The target is a DUF4189 domain-containing protein from Pseudomonadota, possibly just one domain of it: MRPLTHAIAALLLTIAATPAHAAKTCSDAAISARGEPARFLWLAKTKARANWRRKVRATPNLGTDFANWGNAETSEERCITAEGGTVCIFTGYPCKR

We start from this 89-residue minibinder: MSAAVNRHMNRMMDRLFDFVQRNADMSSDEKKRRASRMLARMTRDFIRDVRRNGAGGASSSSGSSRREVEEEALFAQRIAVSLLDDLID

In silico complex, binder last:
């Protein structure tokens, strides 16, 4: 009879310090921003996001902490191409961590 | 701008938007540094692919030579880097 092959099952219960839920804080009002018309889609998208960030930073009770468009909830982008170029609108609920 | 470089520009900017969204907690300075390195790496890979595929001027429908496409790609990268301050604070 062979001795049992024991995988070293050291149950390492590492106590991961889970931070108490770091919830996002979000505005209850969405912000929309229109970019300047642009010849290229990638530029129109960029202008919309940049203007959204500036608008949030200028909004009372929000400011810089809410201005990261990457944190926005329910974000949406709409782009329309016309004779004068492409215009994009970025919309979302500003949030901070 | 050639069609190939325009596609490269779209890829760079889509990756940049995704990077910013996935790294919201990163400091602005660190985001800019990492984004700049990512854009440079993507452009190096694009240029390598242009060279490897033998996509010289004869194979370009726009009439652009391979060297012109490479120069356009480097210029596109500089434009993308210049936009970081507009996107990241």
């Amino acid at each position: 009879m062979r001795p049992l092959t024991h995988a070293i099952a050291a149950l390492l219960l590492t106590i991961a310090a889970t931070p108490a839920h770091a919830a996002k804080t979000c505005s209850d009002a969405a912000i929309s921003a229109r970019g300047e018309p642009a010849r290229f889609l990638w530029l129109a998208k960029t202008k919309a996001r940049a203007n959204w960030r500036r608008k949030v930073r200028a909004t009372p009770n929000l400011g810089t902490d809410f201005a990261n468009w990457g944190n926005a909830e329910t974000s949406e982008e709409r782009c329309i191409t016309a004779e004068g170029g492409t215009v994009c609108i970025f919309t979302g609920y500003p949030c901070k961590r | 701008m050639s069609a190939a470089v325009n596609r490269h520009m779209n890829r760079m900017m889509d990756r940049l938007f995704d990077f910013v969204q996935r790294n919201a907690d990163m400091s602005s300075d660190e985001k800019k540094r990492r984004a700049s390195r990512m854009l440079a790496r993507m452009t190096r890979d694009f240029i390598r692919d242009v060279r490897r595929n033998g996509a010289g001027g004869a194979s370009s429908s726009s009439g652009s030579s391979r060297r012109e496409v490479e120069e356009e790609a480097l210029f596109a990268q500089r434009i993308a880097v210049s936009l970081l301050d507009d996107l990241i604070d």

The target site has aromatic landmarks at Trp42 and Trp69, a small polar residue at Thr46, and positive charges at Lys45, Arg49, Arg53 and Arg57. The binder approaches with its first and third helices. Its Met9, Met13 and Ile79 gather around target Trp42, its Phe17 and Val20 meet target Trp69, and its C-terminus reaches target Arg53. Every structure and binding effect here is computed by a predictive model, and none is measured.

Mutations are always in the binder, and each variant is compared with the best design so far, which we call the reference.

## Variant 1

We change the terminal Asp89 to Glu, and predicted affinity rises. The aspartate forms salt bridges with target Arg53 and Arg57, whereas the longer glutamate only grazes Arg53. Binder Asp85 also loses its backbone hydrogen bond to that arginine, while binder Asp25 gains contact with target Arg97. The local contacts do not explain the gain, but this becomes the reference.

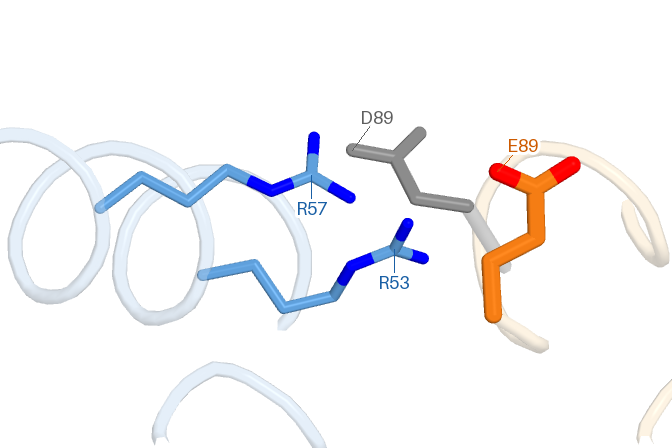
Asp89 to Glu, with the old side chain in gray, the new one in orange, and target Arg53 and Arg57 in blue. Dashes in these pictures mark polar contacts in a single prediction; some don't hold up in repeat predictions, and the text doesn't count them.

## Variant 2

Gln21 to Lys in the first helix comes with Asp86 to Leu in the third, and the modelled interface improves. Lys21 keeps the hydrogen bond to target Ser75 but gives up glutamine's contact with target Trp69 and Gly70. Leu86 retains the backbone hydrogen bond to target Arg53. We cannot credit either mutation alone, and both carry forward.

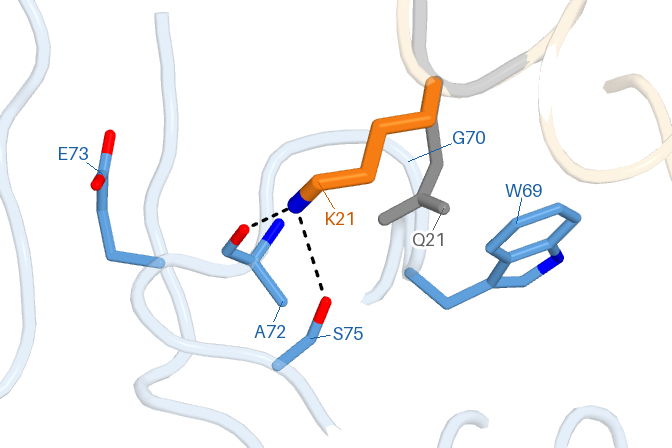
Gln21 to Lys, beside target Trp69, Gly70 and Ser75.

## Variant 3

With Asn6 to Gln, Ala24 to Gln and Leu86 to Pro, predicted affinity falls sharply. In a binder loop, Gln24 gains hydrogen bonds to target Gly70 and Arg97. In the first helix, however, position 6 loses its light contact with target Phe40 and Trp42, and binder Asn10 loses its hydrogen bond to the Trp42 backbone. Pro86 keeps the bond to target Arg53 but may strain the third helix. We keep the reference.

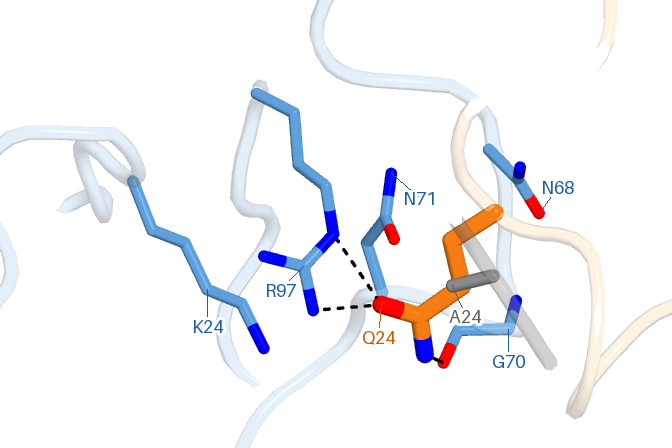
Ala24 to Gln, near target Gly70, Asn71 and Arg97.

## Variant 4

Returning Glu89 to Asp leaves predicted affinity about the same. In the current reference the glutamate pairs with target Arg57, and the aspartate pairs with target Arg53 instead. Trading one salt bridge for another appears neutral in this background, so Glu89 stays.

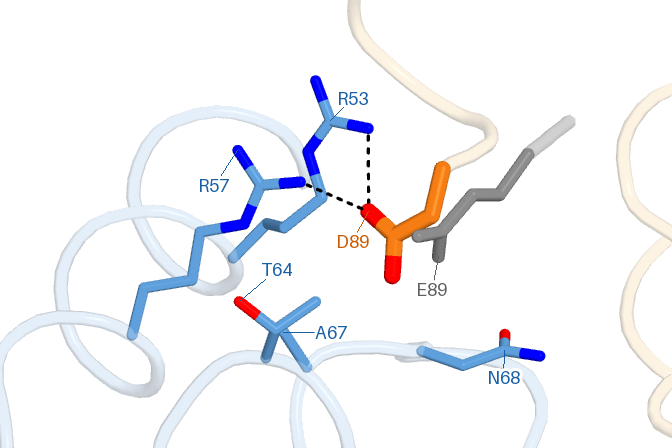
Glu89 to Asp, with target Arg53 and Arg57.

## Variant 5

Lys21 to Arg, Arg37 to Lys and Leu86 to Glu together come out roughly level in the prediction. Arg21 loses the hydrogen bond to target Ser75 and merely brushes target Gly70. Position 37, in the second helix, stays off the interface. Glu86 preserves the backbone bond to target Arg53, which seems indifferent to the side chain. Nothing is carried forward.

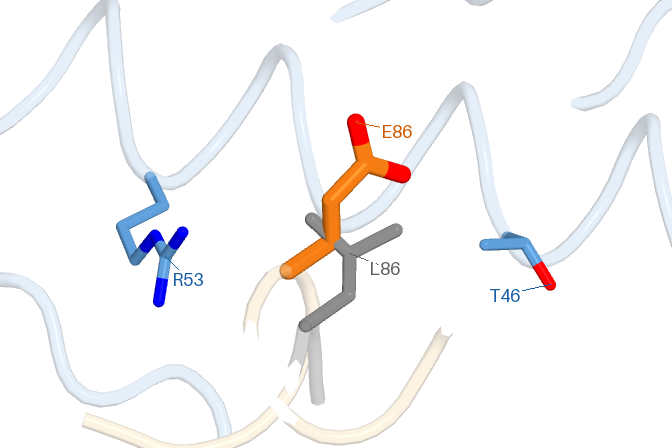
Leu86 to Glu, with target Thr46 and Arg53.

## Variant 6

Now we combine Met1 to Phe, Met9 to Ile and Phe17 to His, and the variant comes out far behind in the prediction. In the reference, Met1 skims target Phe40 and Trp42, Met9 rests on Trp42, and Phe17 lies against target Lys45, Arg49 and Trp69. The model cannot place the mutant reliably, so we have no new contacts to read. Disrupted hydrophobic packing is plausible, and the variant is dropped.

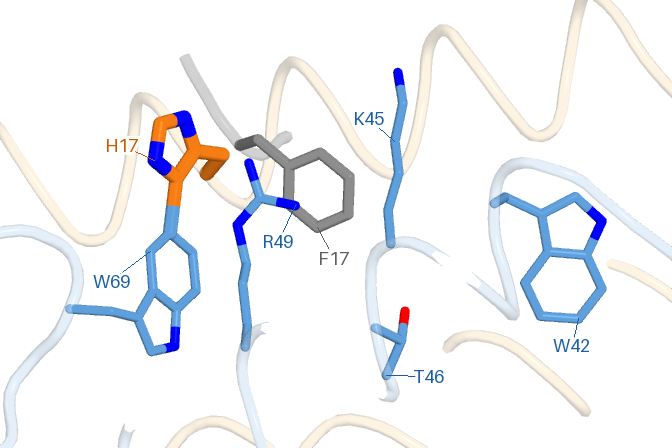
Phe17 to His, among target Lys45, Arg49 and Trp69.

## Variant 7

After Phe17 to Asp and Glu89 to His, predicted affinity is much lower. Asp17 still touches target Trp69 and forms a salt bridge with target Arg49, but it loses target Lys45 and sits near the like charge of target Glu77. His89 replaces the salt bridge to target Arg57 with a hydrogen bond to Arg53, and binder Leu83 leaves target Trp42. A new ion pair may be poor compensation for an aromatic ring, although the mutations are not tested separately. The reference stands.

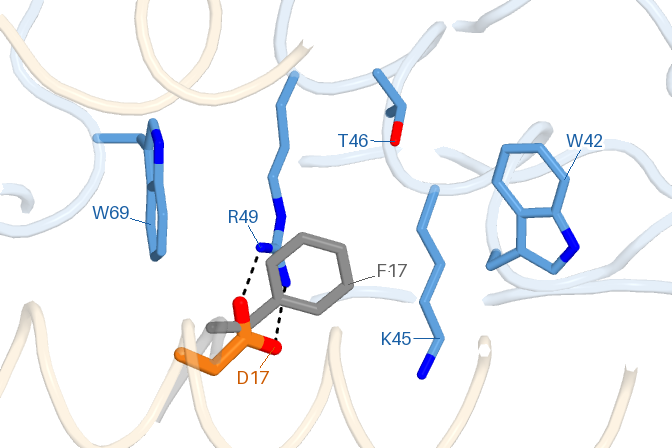
Phe17 to Asp, with target Lys45, Arg49 and Trp69.

## Variant 8

Asp14 to Leu is a single mutation in the first helix, and the modelled interface deteriorates severely. The salt bridge to target Lys45 gives way to a glancing contact, and binder Asn10 loses its hydrogen bond to the target Trp42 backbone. This suggests that the charge pair helps hold the helix in position. Asp14 stays.

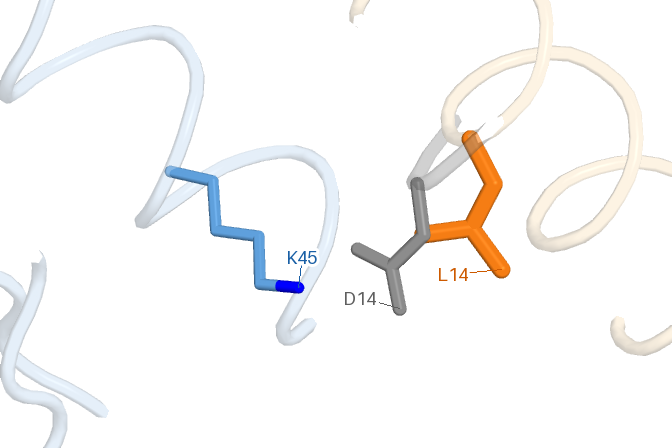
Asp14 to Leu, opposite target Lys45.

## Variant 9

Asn10 to Glu, Phe17 to Tyr and Lys21 to Asp all lie in the first helix, and predicted affinity falls steeply. The original residues supply the bond to the target Trp42 backbone, the aromatic packing around target Trp69 and the bond to target Ser75. The mutant's placement is too uncertain to tell us which change matters most, and we keep none.

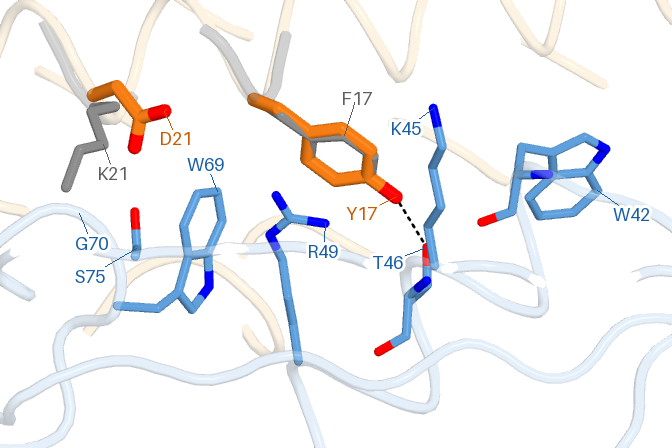
Phe17 to Tyr and Lys21 to Asp, with target Lys45, Arg49, Trp69 and Ser75.

## Variant 10

Ser65 to Thr, Leu83 to Asp and Glu89 to Asp together come out ahead in the prediction. Loop position 65 makes no lasting contact either way. In the third helix, Leu83 leans on target Trp42, whereas Asp83 sits against target Thr46, and binder Ala76 now meets Trp42. Position 89 switches its salt bridge from target Arg57 to Arg53.

Since that switch alone is neutral in variant 4, position 83 is the likeliest contributor, perhaps by letting the helix settle differently. All three mutations enter the reference.

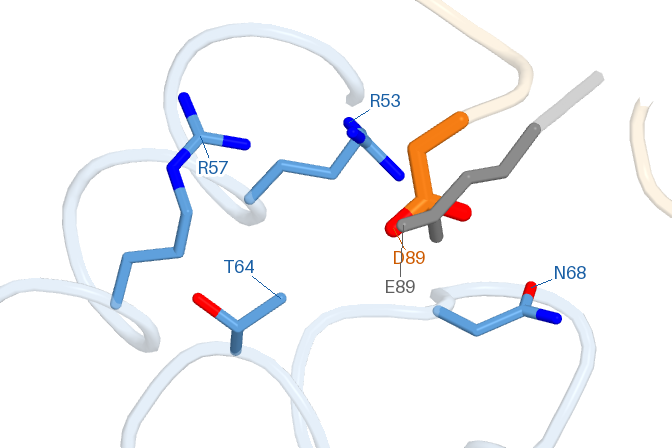
Glu89 to Asp, near target Arg53, Arg57, Thr64 and Asn68.

## Variant 11

With Asp18 to Ser, Gln77 to Glu and Asp83 to Leu, predicted affinity is lower. Binder helix positions 18 and 77 do not engage the target before or after. Leu83 makes only faint contact with target Trp42 and Thr46. Binder Asn10 gains packing against Trp42, but binder Ala76 loses it, and binder Met1 leaves target Phe40. The reference is unchanged.

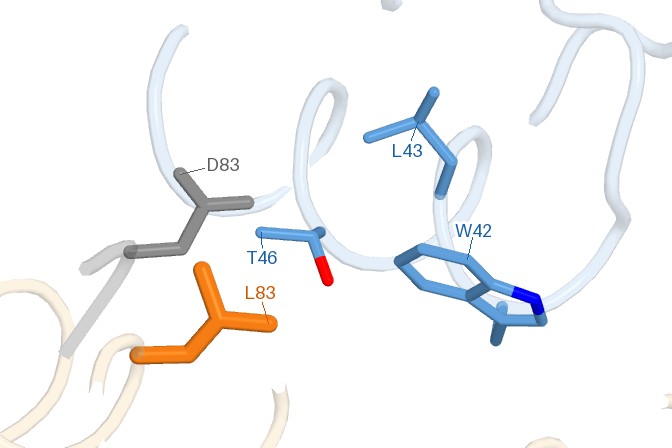
Asp83 to Leu, beside target Trp42, Leu43 and Thr46.

## Variant 12

Pair Ser60 to Gly with Asp83 to Leu, and the design comes out behind in the prediction. Position 60 is in a loop outside the interface. Leu83 this time contacts target Trp42 as well as Thr46, while binder Asn10 and Ala24 gain contact with target Trp42 and Asn71, respectively. Yet binder Ala76 again parts from Trp42, so the bulkier leucine may be holding that part of the helix away. We keep the reference.

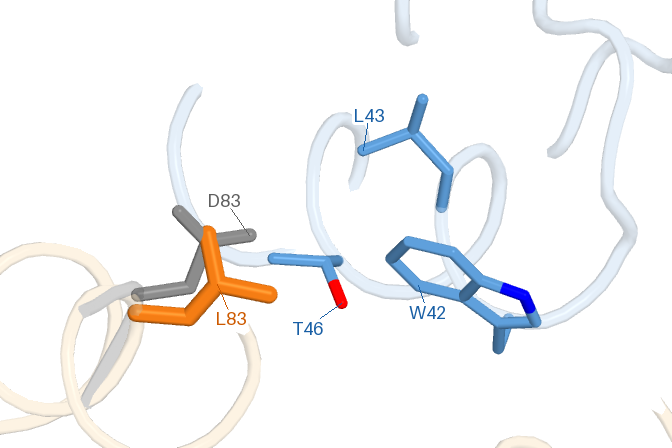
Asp83 to Leu, with target Trp42, Leu43 and Thr46.

## Variant 13

Lys31 to Gln, in the second helix, makes little difference to predicted affinity. A marginal contact with target Asn68 disappears. Binder Ala24 gains contact with target Gly70, while binder Leu87 stops packing against target Trp69. These shifts may offset each other, and the mutation is not kept.

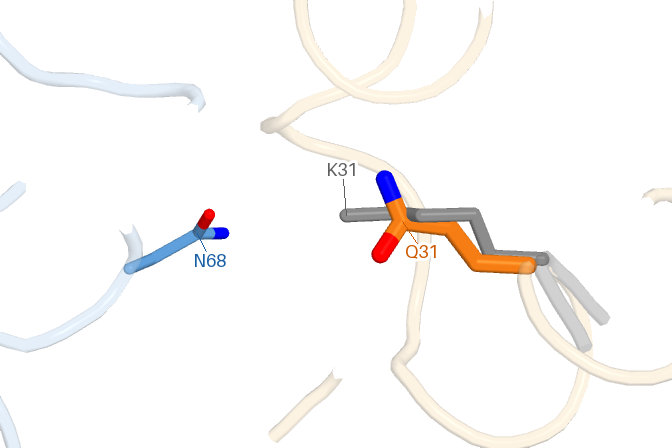
Lys31 to Gln, near target Asn68.

## Variant 14

Lys31 to Gln returns with Gly56 to Ile and Glu68 to Gln, and the modelled interface holds about steady. Position 31 still brushes target Asn68. Binder positions 56, in a loop, and 68, in the third helix, remain off the interface. Binder Ala24 gains contact with target Gly70 and Asn71 without evident benefit, so the reference stands.

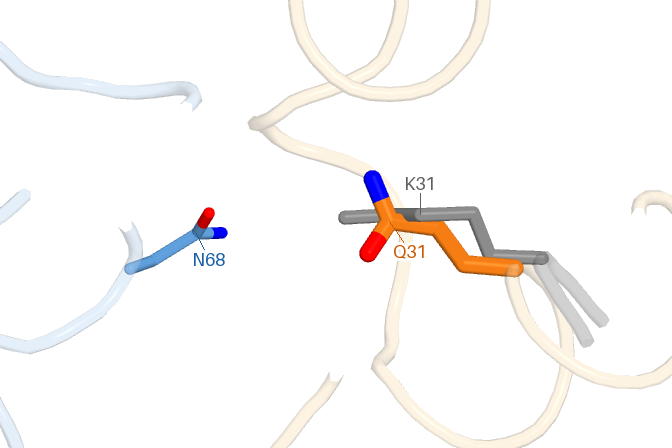
Lys31 to Gln, with target Asn68.

## Variant 15

Arg7 to Val, Arg67 to Glu and Asp83 to Leu leave the design far behind in the prediction. The contacts shift as in variant 12: Leu83 meets target Trp42 and Thr46, and binder Ala76 loses Trp42. Helix positions 7 and 67 have no stable target partner before or after, so the contacts do not explain the larger drop. The variant is set aside.

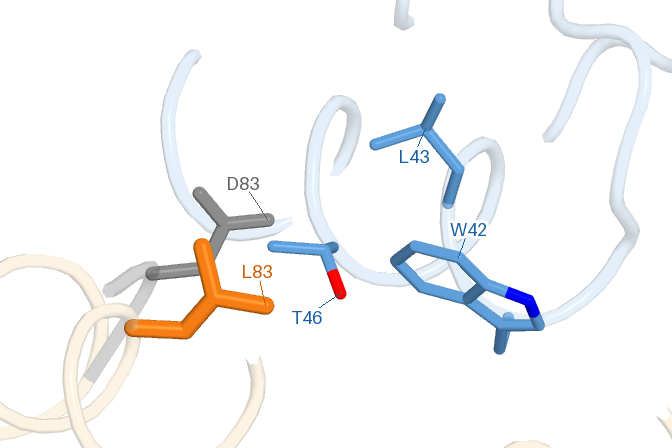
Asp83 to Leu, alongside target Trp42, Leu43 and Thr46.

## Variant 16

With Lys31 to Gln and Ala55 to Val, predicted affinity is essentially unchanged. Position 31 keeps its slight contact with target Asn68, and loop position 55 stays unengaged. Binder Ala24 reaches target Gly70 and Asp89 adds a backbone hydrogen bond to target Arg53, perhaps balancing Leu87's lost packing against target Trp69. Neither mutation is kept.

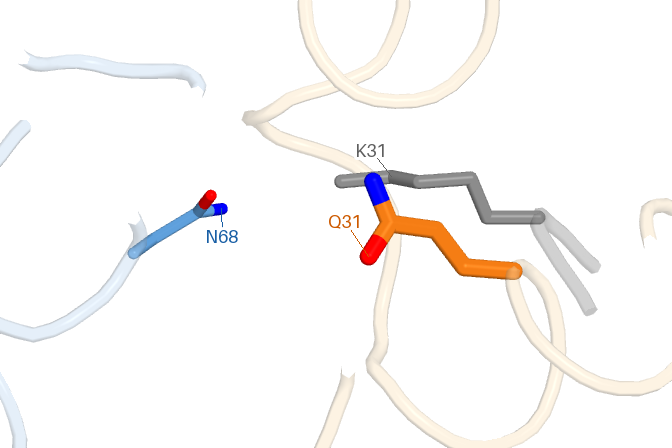
Lys31 to Gln, shown with target Asn68.

## What this target wants

The best design overall is variant 10: MSAAVNRHMNRMMDRLFDFVKRNADMSSDEKKRRASRMLARMTRDFIRDVRRNGAGGASSSSGSTRREVEEEALFAQRIAVSDLDLLID

It differs from the start by Gln21 to Lys, Ser65 to Thr, Leu83 to Asp and Asp86 to Leu. Its predicted affinity is far higher, and its interface is modelled with confidence.

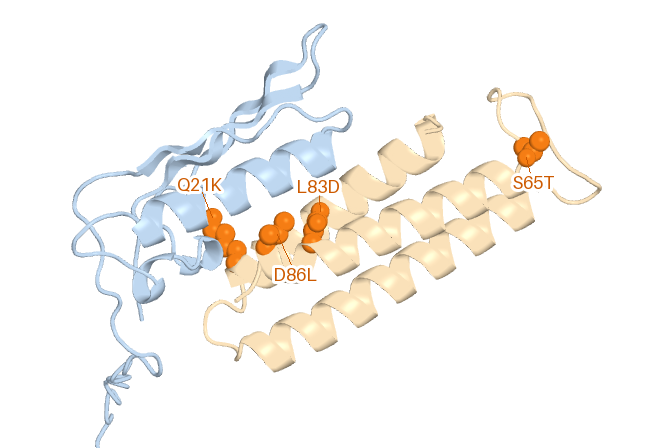
The whole final complex, with the target in pale blue, the binder in pale orange and the side chains that differ from the start as orange spheres.

The predictions favor hydrophobic cover for the target's tryptophans at this site. Binder Met1, Met9, Met13, Ala76 and Ile79 surround Trp42, while binder Phe17, Val20 and Leu87 meet Trp69. Polar contacts appear to position that surface, most clearly the acidic Asp14 opposite target Lys45. Binder Asn6 and Asn10 hydrogen-bond to target Trp42, and Lys21 to target Ser75.

In the third helix, designs with Asp83 are favored over those with leucine, though that mutation never appears alone. Position 86 bonds through its backbone and seems to tolerate leucine or glutamate. At position 89, either acidic residue can pair with a target arginine.

The predictions argue against making position 14 hydrophobic. Less certainly, because the mutations come in groups, they also argue against replacing Phe17 with something more polar or putting proline at 86. Extra contacts at the rim, such as those from binder position 24, do not by themselves signal higher predicted affinity.